# Reading a nanobody's interface with a helix-turn-helix regulator

## What is the target, and how does the starting design sit on it?

The target is a helix-turn-helix transcriptional regulator from Azospirillum, or possibly one domain of it. Proteins of this family typically bind DNA. The binder is a nanobody, a single antibody domain that usually recognizes its target through three loops, CDR1, CDR2 and CDR3. Structures and binding effects alike are computed here, not measured, so whether any of these designs really binds is unknown.

Target sequence: MSAGTDLMRVTNILCRERARQGRTQNEVARSMGRTQTTLSRYENGSMLPDVEALFQWAAALGGRVVVEFPKEDA

Starting nanobody sequence: QVQLQESGGGLVQAGGSLRLSCKASGIIFSLTTMTWYRQAPGKERELVALILIDGRTATVDSVKGRFTISRDNVQNTVYLEMNNLKPEDTAVYYCNARDAETQERYWGQGTQVTVSS

Predicted complex (target, then binder):
Amino acid sequence: MSAGTDLMRVTNILCRERARQGRTQNEVARSMGRTQTTLSRYENGSMLPDVEALFQWAAALGGRVVVEFPKEDA
Amino acid sequence: QVQLQESGGGLVQAGGSLRLSCKASGIIFSLTTMTWYRQAPGKERELVALILIDGRTATVDSVKGRFTISRDNVQNTVYLEMNNLKPEDTAVYYCNARDAETQERYWGQGTQVTVSS
């Protein structure tokens, strides 16, 4: 799976969480110190967030960015 | 004119602690996200920790549980409390500000942190 496809999976999760919380793009973008237009572009895929933006976005929604490795045993 | 001034770096033994400060002027600090980056010799600058306008924070996994970022909007200062320091934490630490209205980014000059074994 390509890195671009994995990133889109993460941004879709963040977009859905914002909607679940009932928060507007403007509210979350301002918490991140970004513009609503930029967050809209992250959410619709026309712009990819950098590492700083991903951490800001997750933090603004009360989440954390983690990397997990699959467990080999079932 | 925007100025960011880091301080608090130095030489410390492994397992030790340091508190970095970054004092900002020329910006509306309470409306500015602040980020700490670091750059070790021969490596690219990397994200360490950030603090949002509303005070929410994030840290990268390599420093989670050891580093804490905080801000004081009265003193226009962001802090990085570094505990249980390791030799791999040796780097120049930079603070960065992003102006929410203009989206301009500003950098400090950096402060050296050296952790000896």

Residues are numbered sequentially along each chain shown, not by an antibody scheme.

In the starting model, the nanobody covers a helix holding the target's E52, F55, Q56, A59 and A60, along with a stretch running from R30 to T35. Three kinds of contact stand out. The binder's L47, L50 and V60 gather around the target's F55, while L52 lies against S31, Q56, A59 and A60. The target's acidic E52 receives hydrogen bonds from the binder's T35 and Y37 and salt bridges from R98 and R105. Along the target's S31 to R34 stretch, the binder's I53 pairs backbone to backbone with S31, D54 hydrogen-bonds to S31, and Q103 hydrogen-bonds to the backbone of G33. The target is also rich in arginine near the site, and the binder's R56, K64 and R98 each sit close to one of those like charges.

Each step below is compared with the baseline, meaning the best design so far.

## R56→K

What happens when R56 in CDR2 becomes lysine, which keeps the positive charge on a different side chain?

Prediction: R56→K comes out ahead in the prediction, and K56 joins the baseline. The old arginine rests against the target's A59 and A60, hydrogen-bonds to the backbone of A60, and lies near the like-charged R23. The new lysine does all of this too. Elsewhere, the binder's K64 now lies against the target's R64. These contacts hardly explain the gain, though they do show that lysine can fill arginine's role here.

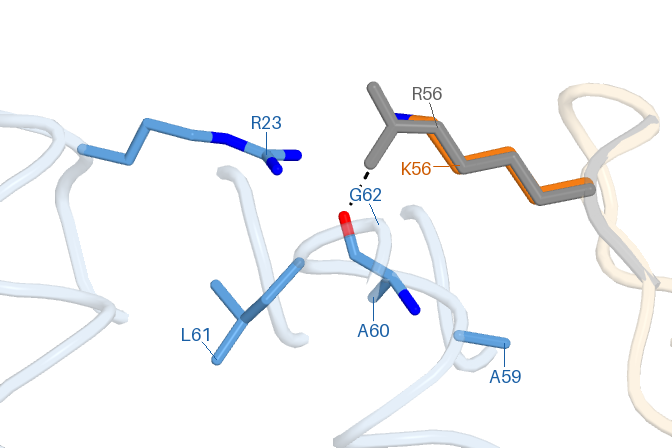
Close-up of R56→K, with the old side chain in gray, the new one in orange and the target's residues, including R23, A59 and A60, in blue. These views use one predicted model apiece and draw its polar contacts as dashes; the discussion ignores those that don't recur across predictions.

## D54→Y

Can D54 in CDR2, small and acidic, give way to a large aromatic tyrosine?

Prediction: D54→Y ranks far worse in the prediction, so D54 stays. Aspartate hydrogen-bonds to the target's S31; tyrosine only rests against that serine. The binder's T33 gains a hydrogen bond to the target's Q56, but the result is still a large predicted loss. A likely reason is that the ring's added contact does not repay the lost polar one.

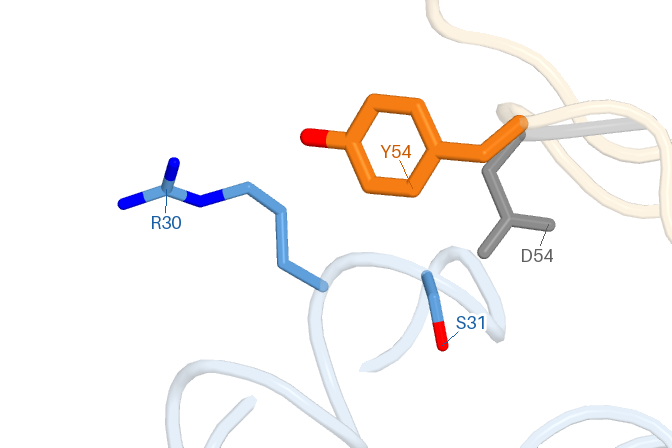
Close-up of D54→Y with the target's R30 and S31.

## T33→I with I53→Y

What if T33 in CDR1 becomes the greasier isoleucine while I53 in CDR2 becomes tyrosine?

Prediction: together, T33→I and I53→Y are much less likely to bind, by the model, and the baseline is unchanged. Beforehand, T33 lightly touches the target's S31, M32, G33 and Q56, and I53 makes its backbone hydrogen bond with S31. Afterwards the model cannot place the complex reliably, so there are no new contacts to read. Both new side chains are larger, and crowding is one possible cause, but this pair cannot show which substitution does the harm.

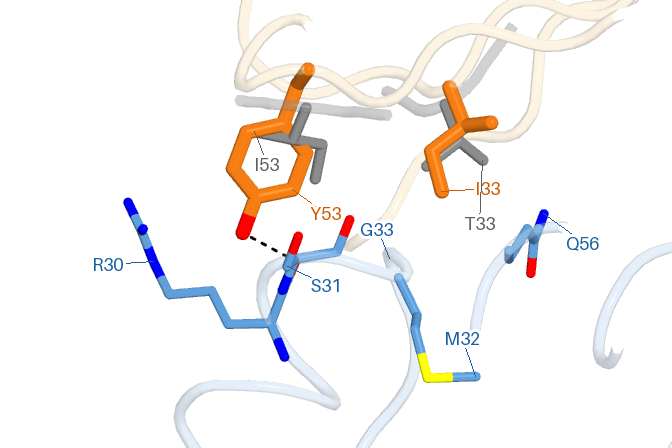
Close-up of T33→I and I53→Y with the target's S31, M32, G33 and Q56.

## I53→Y with A100→N

How does tyrosine at position 53 fare when the partner substitution is instead A100→N, in CDR3?

Prediction: I53→Y with A100→N ranks worse in the prediction, and neither is kept. This time the model does place the complex. Y53 rests against the target's S31, but the backbone hydrogen bond that I53 made there is gone. N100 still touches G33, as A100 did. Around them, T33 gains contact and a hydrogen bond with the target's Q56, and L52 shifts from S31 to M32. Meanwhile T35 loses its hydrogen bond to E52, and K56 loses its own to the backbone of A60. The lost polar contacts probably outweigh the gains, though the two substitutions cannot be separated.

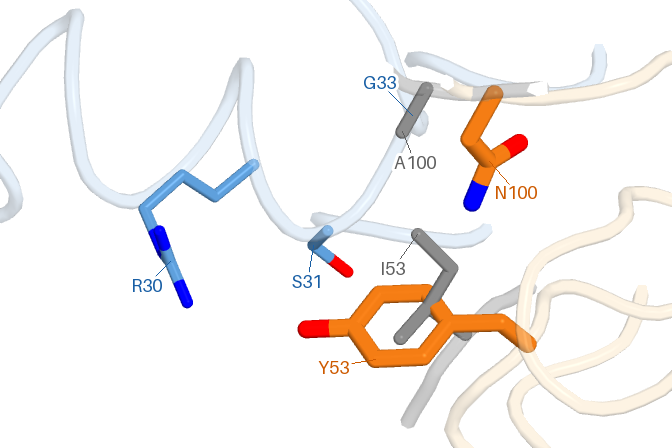
Close-up of I53→Y and A100→N with the target's R30, S31 and G33.

## A58→Q with Q103→G

Can A58 in CDR2 take on a longer, polar glutamine while Q103 in CDR3 is trimmed to glycine?

Prediction: a large predicted loss follows from A58→Q and Q103→G, and the baseline holds. Before the change, A58 sits against the target's F55, and the side chain of Q103 hydrogen-bonds to the backbone of G33. Afterwards no dependable placement emerges. Glycine has no side chain with which to make that hydrogen bond, which may be part of the trouble; how much A58→Q contributes is not separable here.

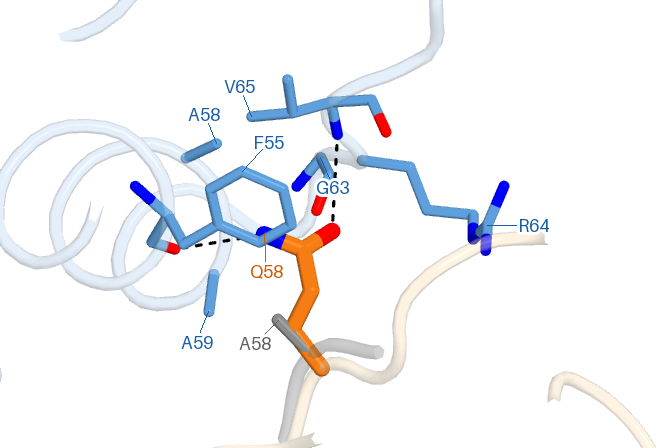
Close-up of A58→Q with the target's F55, A59, R64 and V65.

## T32→S with A100→G

What do two small trims do, T32→S in CDR1 and A100→G in CDR3?

Prediction: T32→S with A100→G is superior by the predicted score, and both enter the baseline. Position 32 has no steady contact with the target before or after. At position 100, alanine rests against the target's G33, whereas glycine only grazes it. Contact is therefore lost, not gained, and the contacts do not explain the improvement. Nor can it be assigned to either substitution.

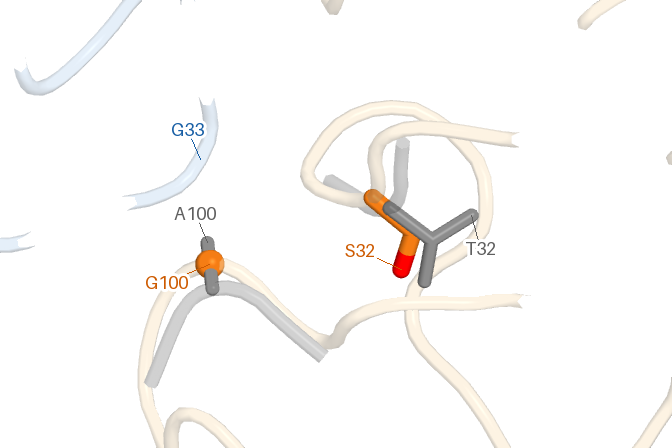
Close-up of T32→S and A100→G with the target's G33.

## T33→L with G100→Q

Is there room for larger side chains at both places, with T33→L in CDR1 and G100→Q in CDR3?

Prediction: T33→L and G100→Q together fall far behind in the prediction, and the baseline stays as it was. T33 had been resting against the target's M32, with G100 just grazing G33. With leucine and glutamine in place, the model gives no trustworthy arrangement. Both positions gain bulk, so limited space is a reasonable inference, but the blame cannot be divided.

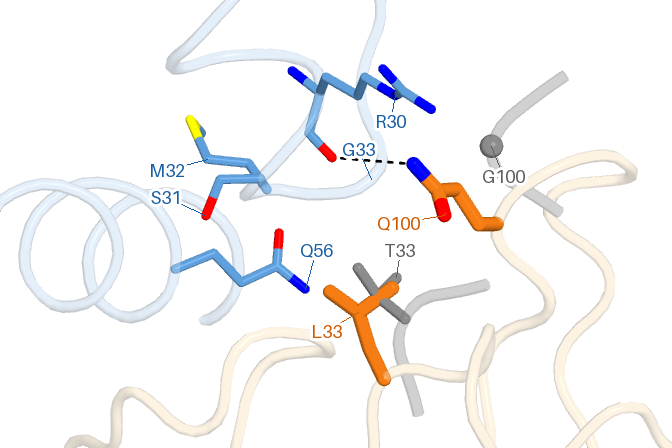
Close-up of T33→L and G100→Q with the target's S31, M32, G33 and Q56.

## L52→Q

What does L52 in CDR2 lose or gain by becoming glutamine, similar in size but polar?

Prediction: L52→Q is far less likely to bind, by the model, and leucine remains. L52 lies against the target's S31, Q56, A59 and A60, a broad contact for one side chain. With glutamine, the complex can no longer be placed with confidence. Because this substitution stands alone, the loss belongs to it. Glutamine's polar end probably suits the surface around the two alanines poorly.

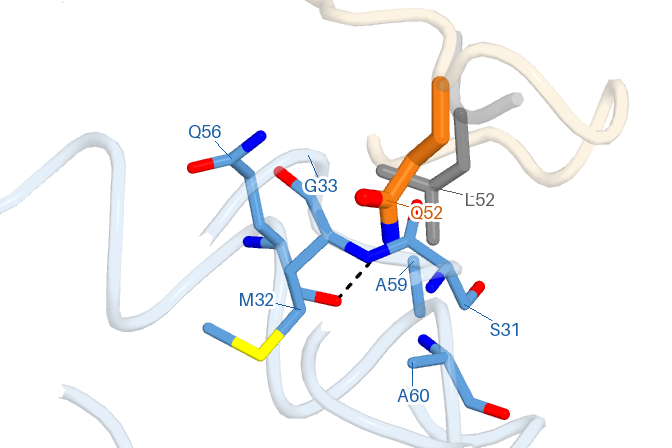
Close-up of L52→Q with the target's S31, Q56, A59 and A60.

## T35→Y with Q103→D

Could T35 in CDR1 become tyrosine, still with a hydroxyl, while Q103 in CDR3 becomes acidic aspartate?

Prediction: T35→Y with Q103→D is greatly inferior by the predicted score, so neither is adopted. T35 hydrogen-bonds to the target's E52. Q103 hydrogen-bonds to the backbone of G33 and touches the target's R34 and T35. The changed design has no reliable placement. Tyrosine is much bulkier than threonine and may not fit, but the effect of Q103→D is not isolated.

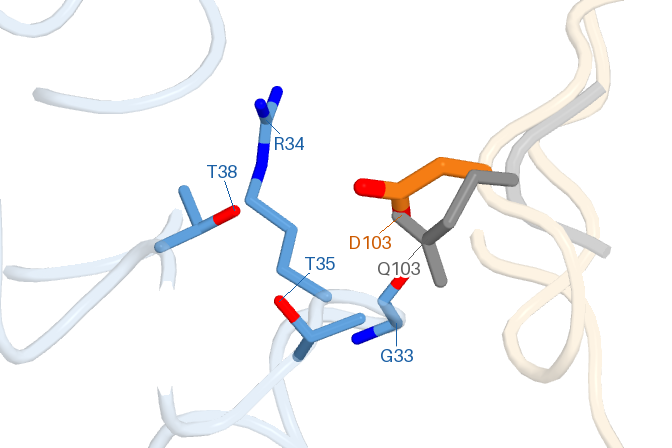
Close-up of Q103→D, the variant laid onto the earlier design's pose, with the target's G33, R34 and T35.

## D99→E with R105→Y

What follows in CDR3 when D99 is lengthened to glutamate and R105 swaps its charge for tyrosine's ring?

Prediction: the pair D99→E and R105→Y ranks far worse in the prediction, leaving the baseline alone. D99 makes only slight contact with the target's G33, whereas R105 forms a salt bridge with E52. Once both are changed, the model loses its confident arrangement. Tyrosine is uncharged and cannot form that salt bridge, a plausible source of the loss, although D99→E changes alongside it.

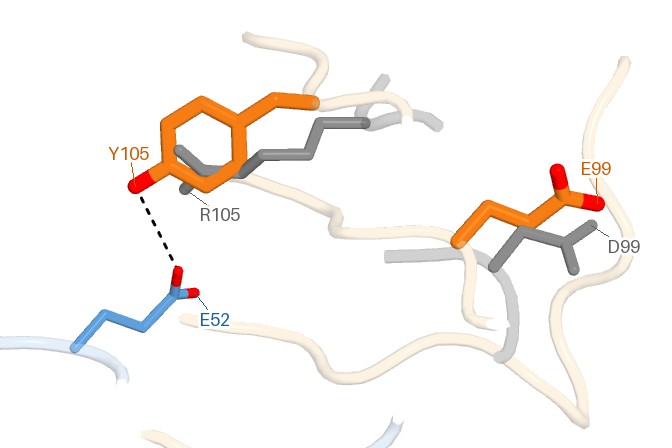
Close-up of D99→E and R105→Y with the target's E52.

## I28→T with G55→D

Do substitutions away from direct contact matter, here I28→T in CDR1 and G55→D in CDR2?

Prediction: I28→T with G55→D brings a predicted gain, and both join the baseline. Neither position steadily touches the target, before or after. The new contacts arise elsewhere: the binder's L47 now rests against the target's E52, and the binder's D61 forms a salt bridge with R64. The acidic partner is D61, not the new D55, so how the substitutions lead to the gain remains open.

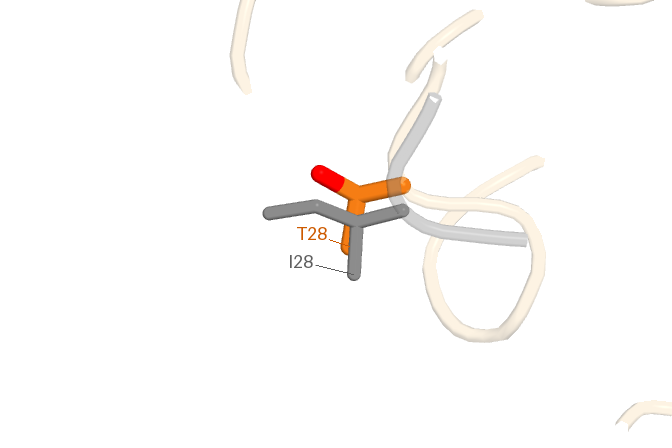
Close-up of I28→T, where no target residue is close enough to be drawn.

## A58→R

Can A58 in CDR2 become arginine, long and positively charged?

Prediction: A58→R comes out far behind in the prediction, and alanine is retained. A58 makes light contact with the target's F55 and A59. Arginine leaves the model without a credible placement. This substitution is tested alone, so the large loss is its own. The likeliest reason is size, since a small side chain is replaced by a very long one.

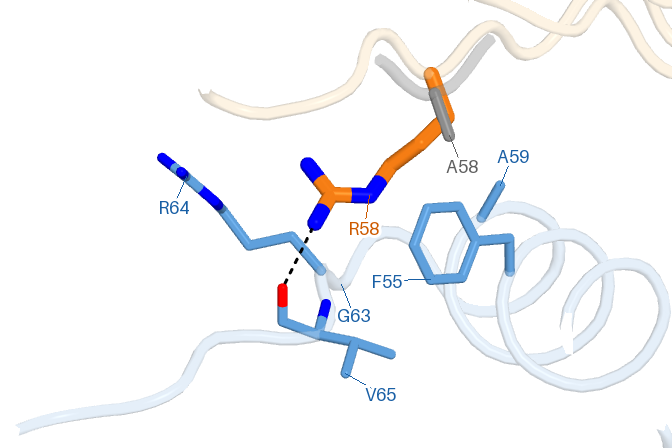
Close-up of A58→R with the target's F55, A59, R64 and V65.

## N96→D

What does a negative charge do at N96 in CDR3, where asparagine is neutral?

Prediction: N96→D is less likely to bind, by the model, and N96 stays. Asparagine only brushes the target's E52, but aspartate puts a like charge beside it. The binder's Y37 also loses its hydrogen bond to E52. Repulsion between the two acids probably accounts for the loss.

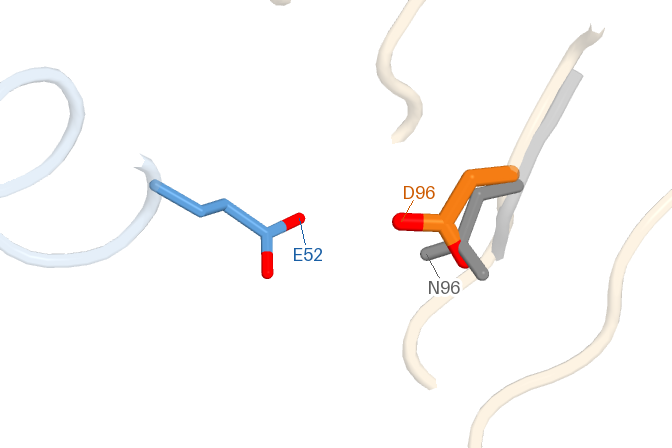
Close-up of N96→D with the target's E52.

## T33→S

Does T33 in CDR1 need its methyl group, or will serine do?

Prediction: T33→S ranks about level with the baseline, which keeps threonine. T33 rests against the target's M32 and hydrogen-bonds to Q56. S33 instead hydrogen-bonds to the backbone of M32, while the binder's L47 gives up its contact with E52. Both side chains are small and carry a hydroxyl, which may be why the exchange is nearly neutral.

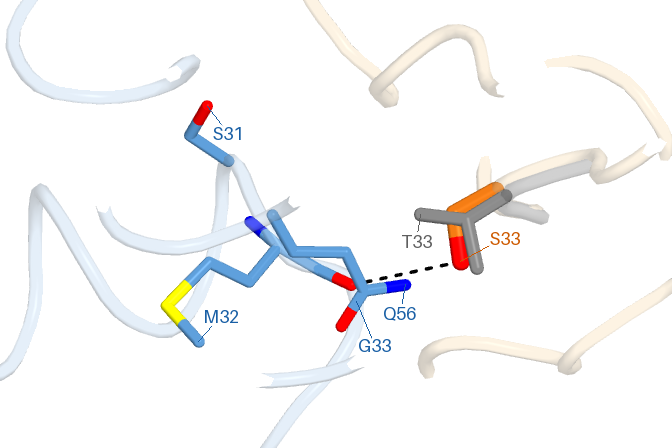
Close-up of T33→S with the target's S31, M32, G33 and Q56.

## L50→I with R105→K

How do two conservative swaps fare, L50→I in CDR2 and R105→K in CDR3?

Prediction: L50→I and R105→K together are inferior by the predicted score, and the baseline does not change. Isoleucine still lies against the target's F55 and Q56, as leucine did, and lysine still forms the salt bridge with E52. The listed contacts therefore do not explain the loss, and the pair hides which substitution matters.

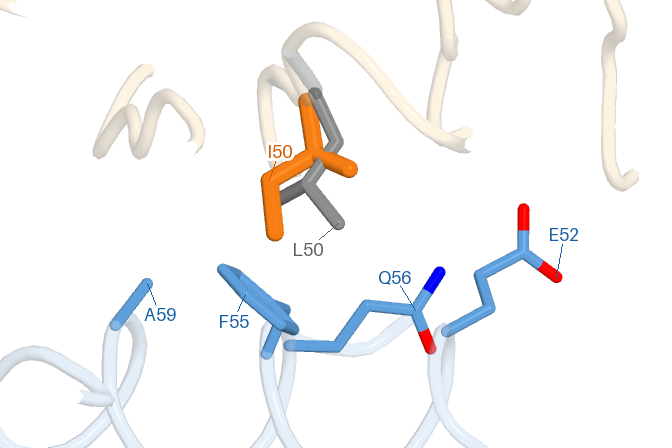
Close-up of L50→I with the target's E52, F55, Q56 and A59.

## R98→F with Q103→S

What if CDR3 loses a positive charge through R98→F and a longer polar side chain through Q103→S?

Prediction: R98→F with Q103→S means a large predicted loss, and both original residues stay. R98 lies against the target's R34 despite their like charges, and Q103 hydrogen-bonds to the backbone of G33 while touching R34 and T35. The new pair has no dependable placement. Removing the like charge brings no visible rescue. Serine is shorter than glutamine and may not reach G33, but R98→F could be equally to blame.

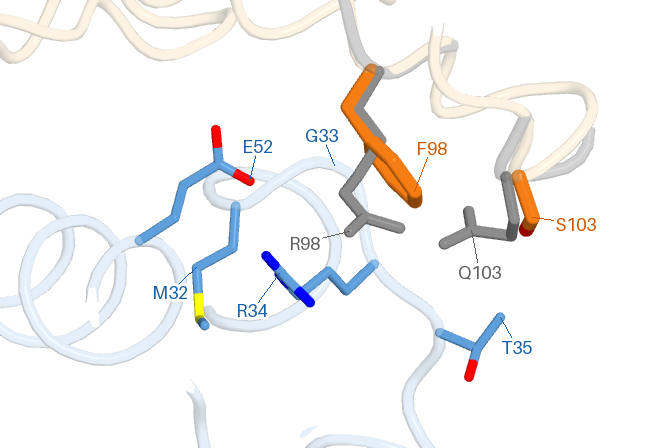
Close-up of R98→F and Q103→S, the variant laid onto the earlier design's pose, with the target's G33, R34, T35 and E52.

## G100→Y with R105→W

Can two aromatic residues serve CDR3, with G100→Y and R105→W?

Prediction: G100→Y with R105→W falls far behind in the prediction, so the baseline is kept. Y100 does gain contact, resting against the target's R30 and G33 where glycine only skimmed G33. W105, however, has no steady contact, and the salt bridge from R105 to E52 disappears. Losing that charge pair probably costs more than the new ring contact returns, though the two changes are not tested apart.

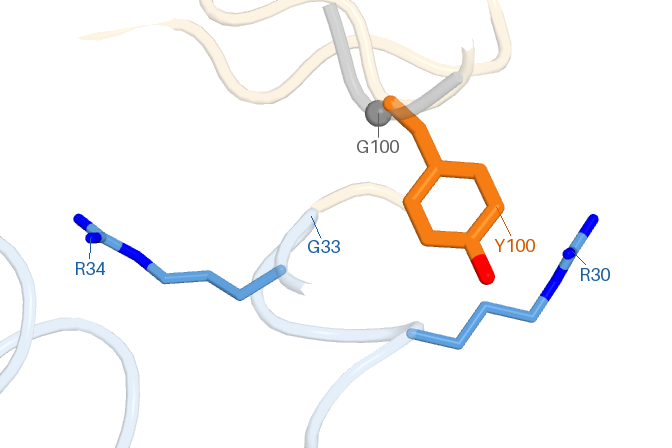
Close-up of G100→Y with the target's R30, G33 and R34.

## Which design stands best at the end?

The best design carries I28→T, T32→S, G55→D, R56→K and A100→G. It ranks far better than the start in the prediction, and its modelled interface is confident.

Final nanobody sequence: QVQLQESGGGLVQAGGSLRLSCKASGITFSLSTMTWYRQAPGKERELVALILIDDKTATVDSVKGRFTISRDNVQNTVYLEMNNLKPEDTAVYYCNARDGETQERYWGQGTQVTVSS

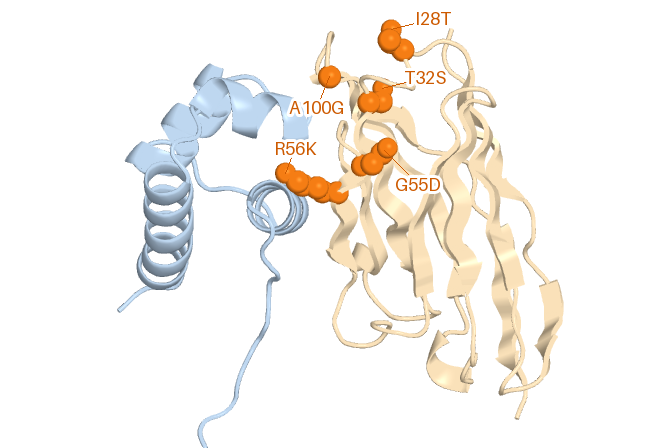
The whole final complex, with the target in pale blue, the binder in pale orange and the side chains that differ from the start as orange spheres.

## What does this target want from a binder?

The predictions favor a greasy surface against the target's F55, A59 and A60. Leucine at 52 is the clearest requirement, since glutamine alone brings a large loss. L47, L50 and V60 surround F55, but only L50 is varied, and only alongside another change. Position 58 favors small alanine: arginine alone fails badly, and glutamine fails in a pair.

The target's E52 favors hydrogen-bonding or positive partners. R105 is the best residue tried at its position; tyrosine, tryptophan and even lysine all do worse, though always with a second substitution. T35 also serves E52, and its one replacement is likewise paired. A negative charge at position 96 is best avoided.

Along the target's S31 to R34 stretch, D54 is favored over tyrosine. Position 33 accepts threonine or serine, while larger greasy residues do poorly in pairs. I53 and Q103 look worth keeping, but every test of them is paired. Glycine at 100 belongs to a winning pair, and the bulkier residues tried there all appear in losing ones.

Lysine at 56 keeps its contacts beside the target's alanines and is predicted to improve on arginine. Finally, the gains that come with changes at 28, 32 and 55, which touch nothing steadily, are a reminder that contacts do not explain every predicted improvement.